# Designing a nanobody against a Bradyrhizobium KTSC domain-containing protein

The surface covered by this nanobody, on a KTSC domain-containing protein from Bradyrhizobium, had two parts: a largely hydrophobic face of β-strands, and a neighboring rim of loop and helix bearing aspartates.

Target sequence: MSHAQMSQAYVIEVSDRTAGIVVSDNRGFCFFSSDRAFDGLDGGYFGSARAAERAVRALLQQRRPAS

Starting nanobody: QVQLQESGGGLVQAGGSLRLSCAASGTISNIILSGWYRQAPGKQREWVAGISRGGRTNYADFVKGRFTISRDNAKNTVFLQMNSLKPEDTAVYYCNRYILSDGRFYEPWGKGTQVTVSS

Structure prediction before any mutation:
Amino acid sequence: MSHAQMSQAYVIEVSDRTAGIVVSDNRGFCFFSSDRAFDGLDGGYFGSARAAERAVRALLQQRRPAS
Amino acid sequence: QVQLQESGGGLVQAGGSLRLSCAASGTISNIILSGWYRQAPGKQREWVAGISRGGRTNYADFVKGRFTISRDNAKNTVFLQMNSLKPEDTAVYYCNRYILSDGRFYEPWGKGTQVTVSS
């Protein structure tokens, strides 16, 4: 709660993996990837942190392994 | 522990320039995003600029075109070049990092550096 005032950053975690963060601005939530596996979503804008989480989860469900 | 130290602040006339530096010390892994924020007396701290893992930059609307964020990965240092400064840019400027370490998210902040722009 108080954290959102300073940075408005939210950690995106799915399936025991930290994928990155989203930072809110006047256009929405921008995703910043923490790992090469999620770089395809880097710089993307989402309507909410939950929307970004869904996109990350969908990416992980692809059968291509991330090493 | 990661410690951040800002430098480069000072007193400058309107229209002038300053270059802020944010050096990191300690063991640093996976930095997701490095950022600059500012806070004027009686106001909320506000985001100024950020640079991602891959080097992509973002700026708040009020600073677009006047400020440039950059970094030197070899020195673990992030810079903010501030041009065409205005009195309303007067604030304490803070840097931070968003770091993922051992599965935990860590957000160190510097102590800040004062920028004062006189008319």
């Amino acid at each position: 709660m108080s954290h959102a005032q300073m940075s408005q950053a939210y950690v995106i975690e799915v399936s025991d993996r930290t994928a990155g963060i989203v930072v809110s601005d006047n256009r929405g939530f921008c995703f910043f990837s923490s790992d090469r596996a999620f770089d395809g979503l880097d710089g993307g804008y989402f309507g909410s942190a939950r929307a970004a989480e869904r996109a990350v989860r969908a990416l992980l469900q692809q059968r291509r392994p991330a090493s | 522990q990661v410690q951040l130290q800002e430098s480069g602040g000072g007193l400058v006339q309107a229209g002038g320039s300053l270059r802020l530096s944010c050096a990191a010390s300690g063991t640093i892994s996976n930095i997701i995003l490095s950022g600059w924020y500012r806070q004027a007396p009686g106001k909320q701290r506000e985001w100024v600029a950020g640079i991602s893992r891959g080097g992509r930059t973002n700026y708040a609307d009020f600073v677009k075109g006047r400020f440039t964020i950059s970094r030197d990965n070899a020195k673990n240092t992030v810079f903010l070049q501030m041009n065409s400064l205005k009195p309303e840019d007067t604030a304490v400027y803070y840097c931070n990092r968003y770091i993922l370490s051992d599965g935990r998210f860590y957000e160190p902040w510097g102590k800040g550096t004062q920028v004062t722009v006189s008319s």

Numbering ran sequentially along each chain, without an antibody scheme. The target's face included A9, V11, I21 and F32, and its rim included D39 and D42. All structures and binding outcomes here were computed, and none was measured. Each candidate was built from, and compared with, the best design so far, called the baseline.

## Candidate 1

The G54->I and L100->I changes seemed to help predicted binding. In CDR2, glycine had made no lasting contact, whereas isoleucine rested against target D42. In CDR3, position 100 touched target T18 before and after. Binder S52 and R56 gained hydrogen bonds to target D42, while binder N30 lost one to target S34. A better fit around the aspartate may have contributed, though neither mutation was tested alone. Both entered the baseline.

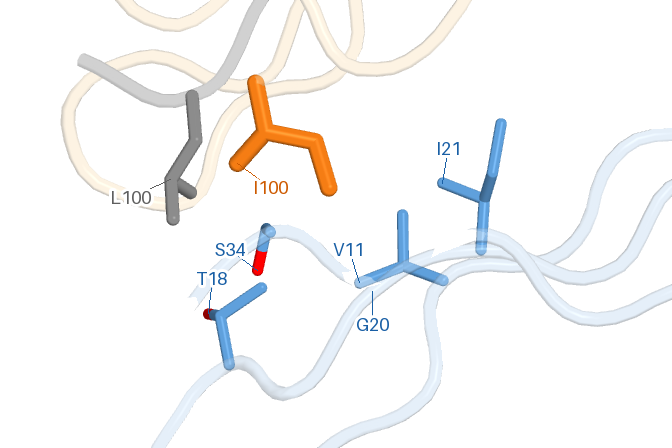
L100->I beside target V11, T18, G20 and I21, with the old side chain gray, the new one orange and target residues blue. These views use one predicted model apiece and draw its polar contacts as dashes; the text goes by what most predictions agree on, which may be fewer bonds.

## Candidate 2

When L33->I and G103->E were introduced, binding was predicted to weaken. In CDR1, isoleucine kept leucine's contact with target F32 and added target I21. CDR3 position 103 had no stable partner in either form. Binder R56, however, lost its packing and backbone hydrogen bond with target D42, which may have outweighed the gain. Neither mutation was kept.

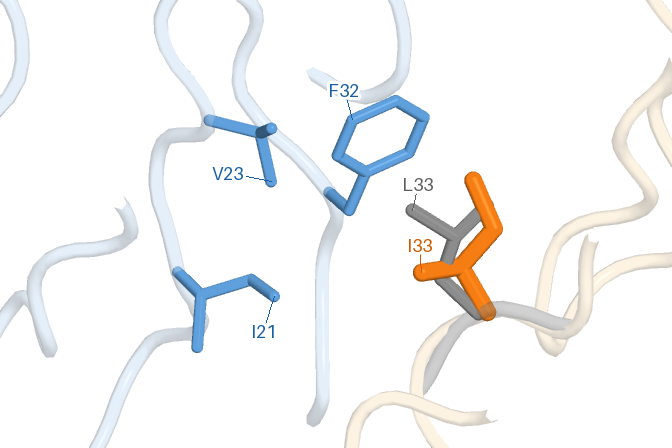
L33->I near target I21, V23 and F32.

## Candidate 3

In the mutant carrying Y98->R and F105->V, predicted binding was roughly preserved. Both CDR3 rings had lain against target A9 and I21, with F105 also reaching target V11. Arginine now touched target I21 and V23 and hydrogen-bonded to the backbone of target S7, while the smaller valine kept only target A9. The nanobody shifted, and new polar contacts perhaps offset lost packing. The baseline stayed unchanged.

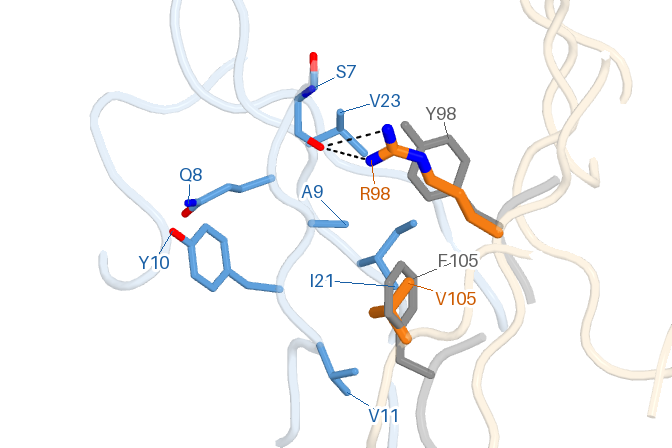
Y98->R and F105->V among target S7, A9, V11, I21 and V23.

## Candidate 4

With R53->H and Y98->W, modelled binding weakened sharply. In CDR2, arginine had formed a salt bridge with target D39 and a hydrogen bond to the backbone of target S33. Histidine, shorter and usually neutral, lost both, although it hydrogen-bonded to the aspartate. Tryptophan left target A9, kept I21 and reached M6, V23 and F32. The missing charge was a plausible cause, but the larger ring could also have mattered. Both were discarded.

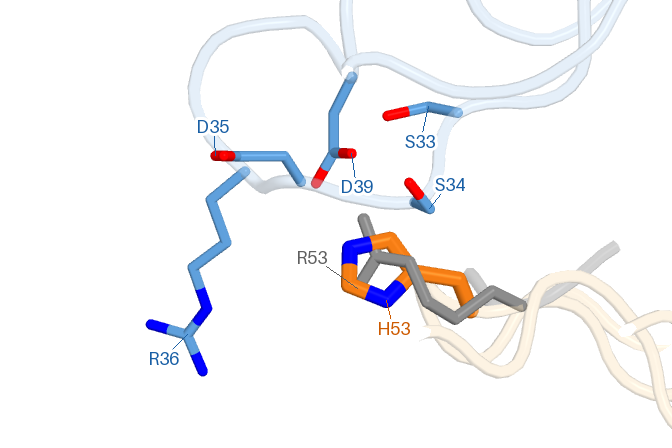
R53->H beside target S33, S34, D35 and D39.

## Candidate 5

I32->V with N58->M probably improved binding, according to the prediction. In CDR1, valine retained isoleucine's contacts with target I21, F32 and S34. In CDR2, asparagine had only grazed target F32, whereas methionine packed against it. A flexible, nonpolar side chain suits an exposed aromatic ring, which may explain the pair's gain. Both were carried forward.

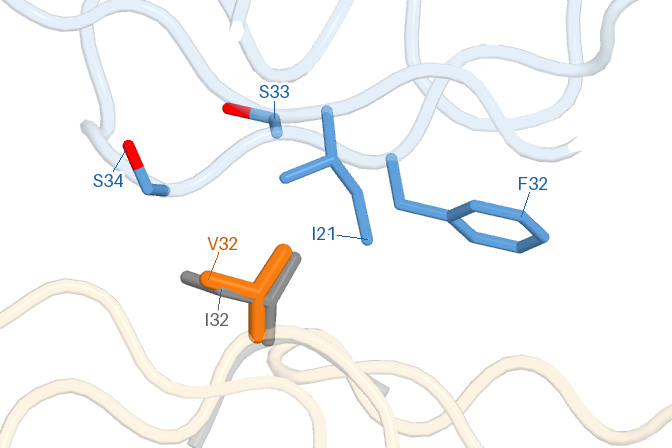
I32->V against target I21, F32, S33 and S34.

## Candidate 6

The L33->I and R53->G changes seemed to hurt predicted binding badly. Isoleucine stayed on target F32 and added target M6, but glycine gave up all of arginine's contacts, including the salt bridge to target D39. Binder R56 also lost its salt bridge to target D42. Leaving the acidic rim without charged partners was the likely cost, and the baseline stood.

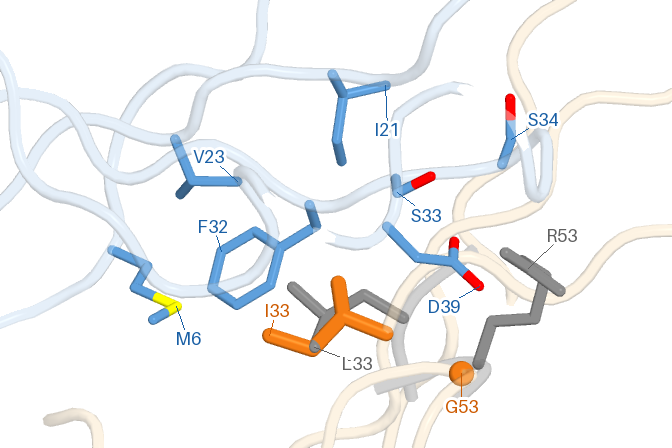
R53->G and L33->I with target M6, F32, S33, S34 and D39.

## Candidate 7

Once R53->P and I54->V were introduced, binding was expected to weaken. Proline held none of arginine's contacts along the rim. Isoleucine had leaned on target D39 and D42, but the shorter valine merely brushed the latter. The nanobody moved, bringing its L33 and framework W47 onto target V23 and breaking the hydrogen bond from its S52 to target D42. The new packing apparently could not compensate, and both mutations were dropped.

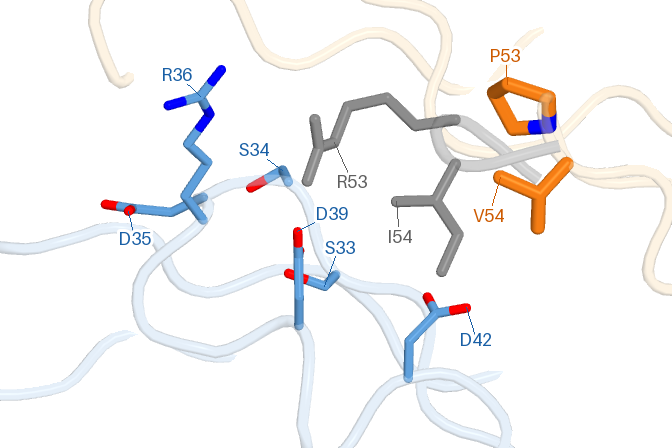
R53->P and I54->V near target S33, S34, D39 and D42.

## Candidate 8

In the N30->G and E107->I mutant, predicted binding was enhanced. CDR1 position 30 had no persistent contact before or after. In CDR3, glutamate had skimmed target S7, and isoleucine found no regular partner. Binder R53 also stopped touching target D35. These contacts did not explain the improvement, but both mutations joined the baseline.

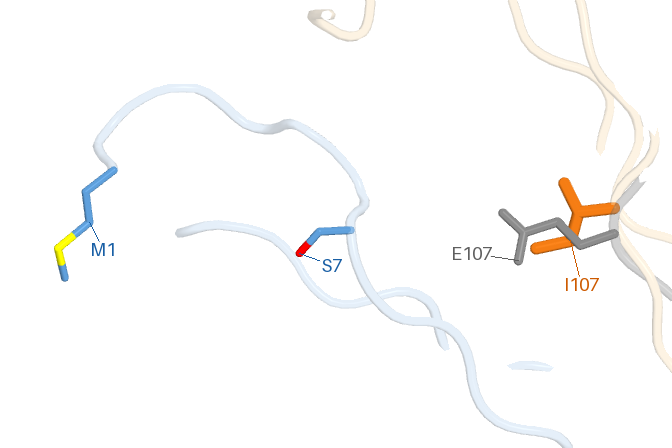
E107->I with target M1 and S7.

## Candidate 9

With S52->H and R53->Y, computed binding weakened greatly. Histidine kept serine's contact with target F32 and hydrogen bond to target D42, and added a bond to the backbone of target S33. Tyrosine replaced the salt bridge to target D39 with a hydrogen bond, while binder I54 and R56 each lost a rim contact. As in candidate 4, neutral hydrogen bonding appeared a poor substitute for charge pairing. Neither change was retained.

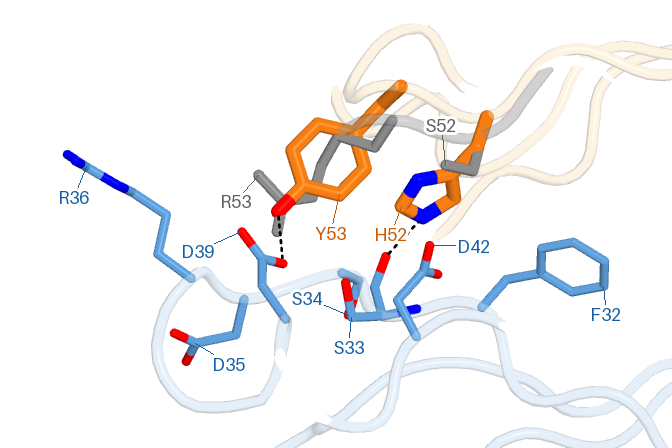
S52->H and R53->Y beside target F32, S33, D39 and D42.

## Candidate 10

R56->T with R104->E probably made no real difference to predicted binding. In CDR2, threonine replaced arginine's salt bridge and backbone hydrogen bond to target D42 with a hydrogen bond to the same residue. CDR3 position 104 stayed out of steady contact. This salt bridge therefore looked replaceable, though the baseline remained as it was.

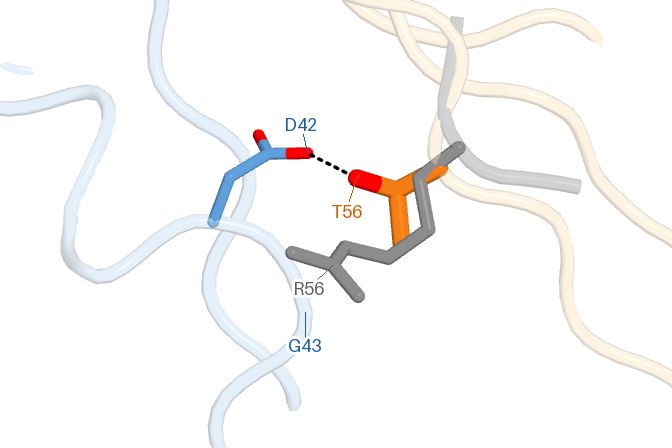
R56->T next to target D42 and G43.

## Candidate 11

The L33->Y and I54->V changes seemed to hurt modelled binding. Both positions kept their partners, target F32 for tyrosine and target D39 and D42 for valine. Yet the nanobody repositioned, and its V32, S52 and Y98 came away from target I21, F32 and A9, respectively, with Y98 reaching target F32 instead. The bulkier tyrosine may have disturbed the surrounding fit. The pair was set aside.

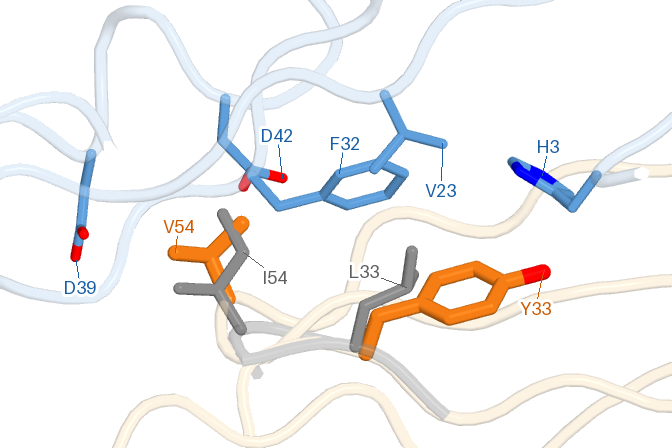
L33->Y and I54->V with target V23, F32, D39 and D42.

## Candidate 12

When I31->T and R56->T were introduced, binding was predicted to stay about the same. Neither residue at CDR1 position 31 engaged the target consistently. Threonine at binder position 56 again hydrogen-bonded to target D42 in place of arginine's interactions, supporting the inference that a small polar group sufficed there. The baseline was retained.

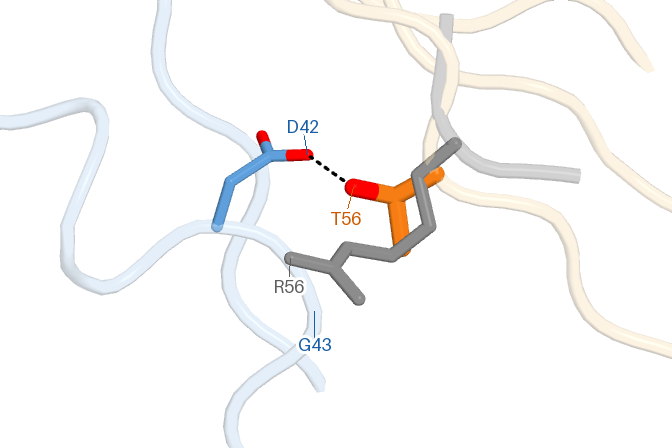
R56->T alongside target D42 and G43.

## Candidate 13

In the mutant with L33->M and F105->H, predicted binding was diminished. Methionine kept target F32 and added target V23. Phenylalanine had spanned target A9, V11 and I21, whereas histidine touched only V11. The nanobody shifted, and its I100 left target G20. A polar ring probably suited this hydrophobic patch less well, although the movement complicated the interpretation. Neither mutation went forward.

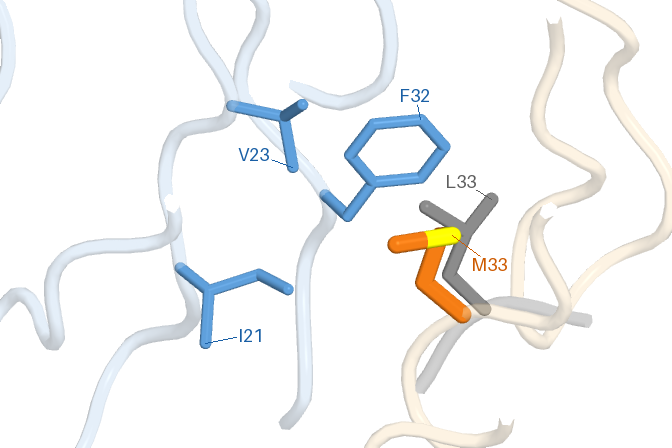
L33->M near target I21, V23 and F32.

## Candidate 14

With V32->Y and F105->Y, predicted binding fell steeply. Tyrosine at binder position 32 kept valine's contacts with target I21 and S34 but lost target F32. At binder position 105, tyrosine held target V11 while losing A9 and I21. Extra bulk and hydroxyl groups seemingly fitted the nonpolar face poorly, and both mutations were rejected.

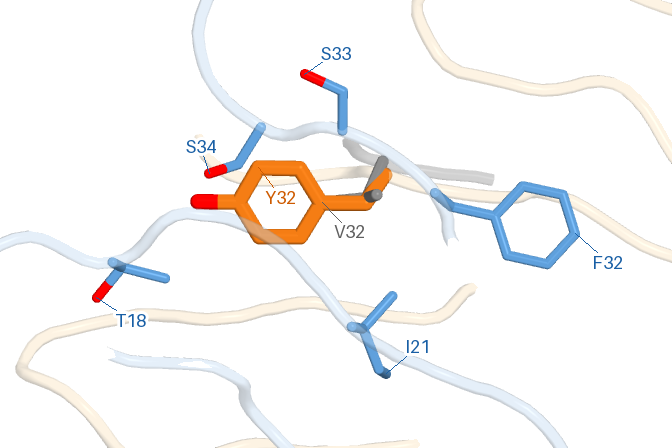
V32->Y among target T18, I21, F32 and S34.

## Candidate 15

L33->F with I100->N probably impaired binding severely, by the model's estimate. Phenylalanine touched target F32, as leucine had. In this baseline, binder I100 nestled among target V11, T18, G20 and I21, but asparagine reached only T18. Replacing hydrocarbon with an amide, which is costly to remove from water, could account for much of the loss. The baseline stood.

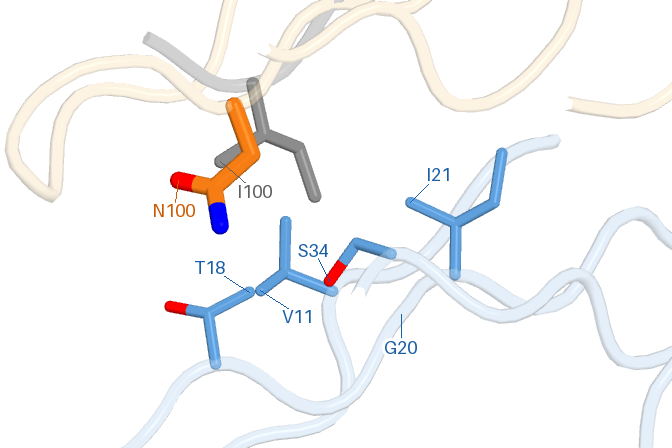
I100->N beside target V11, T18, G20 and I21.

## Candidate 16

The I54->N and I100->N changes seemed to hurt computed binding greatly. Binder position 54 traded packing against target D39 and D42 for a hydrogen bond to the latter, and binder position 100 again kept only target T18. The repeated loss cast suspicion on I100->N, although it was never tested alone. Both were discarded.

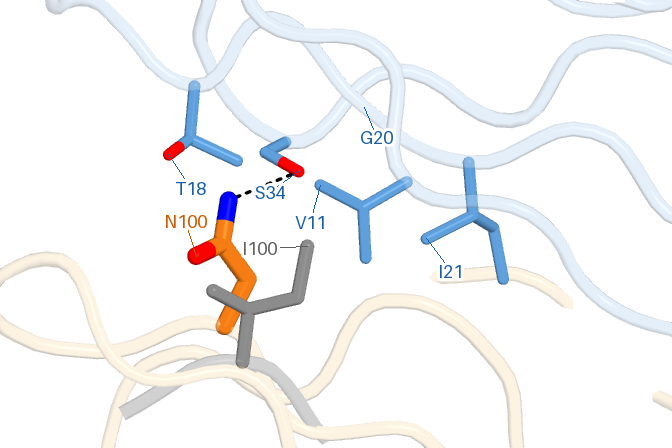
I100->N with target V11, T18, G20, I21 and S34.

## Candidate 17

When V32->Y and I100->W were introduced, binding was predicted to weaken drastically. Tyrosine added target G20 and S33 but again lost target F32. Tryptophan, though hydrophobic, retained only target T18 of isoleucine's partners, suggesting that shape mattered as well as polarity. Neither mutation was adopted.

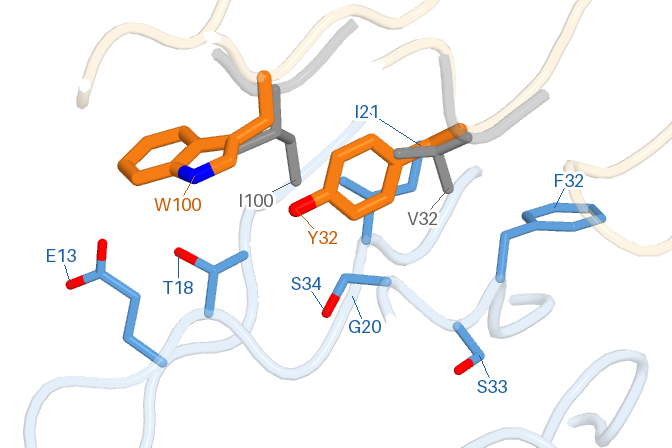
V32->Y and I100->W among target T18, G20, I21, F32 and S33.

## The best design and what the predictions favored

Candidate 8 was the best overall, with a confidently modelled interface and far better predicted binding than the start. It carried N30->G, I32->V, G54->I, N58->M, L100->I and E107->I.

Final sequence: QVQLQESGGGLVQAGGSLRLSCAASGTISGIVLSGWYRQAPGKQREWVAGISRIGRTMYADFVKGRFTISRDNAKNTVFLQMNSLKPEDTAVYYCNRYIISDGRFYIPWGKGTQVTVSS

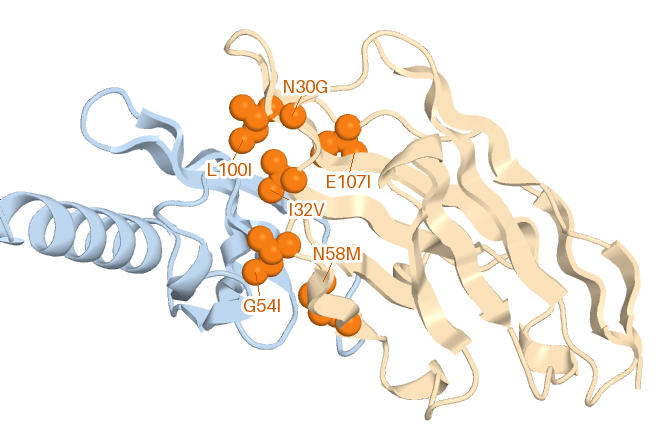
The final complex, with the target pale blue, the binder pale orange and side chains that differ from the start as orange spheres.

On the strand face, the predictions favored nonpolar side chains of matching size. Binder V32, L33 and M58 surrounded target F32, while binder Y98, I100 and F105 covered the patch around target A9, V11 and I21. Candidates with large rings at binder positions 32, 33 or 100, an amide at 100, or polar rings at 105 fared worse, as did every candidate that replaced L33.

At the acidic rim, the predictions favored arginine at binder position 53, paired with target D39, and every candidate lacking it lost ground. Beside it, they favored a small hydrogen-bonding serine at 52 and isoleucine at 54, while position 56 accepted arginine or threonine as a partner for target D42. Because mutations came in pairs, these preferences remained inferences. Together they pointed toward keeping the charge on binder R53 and avoiding added bulk or polarity over the target's hydrophobic face.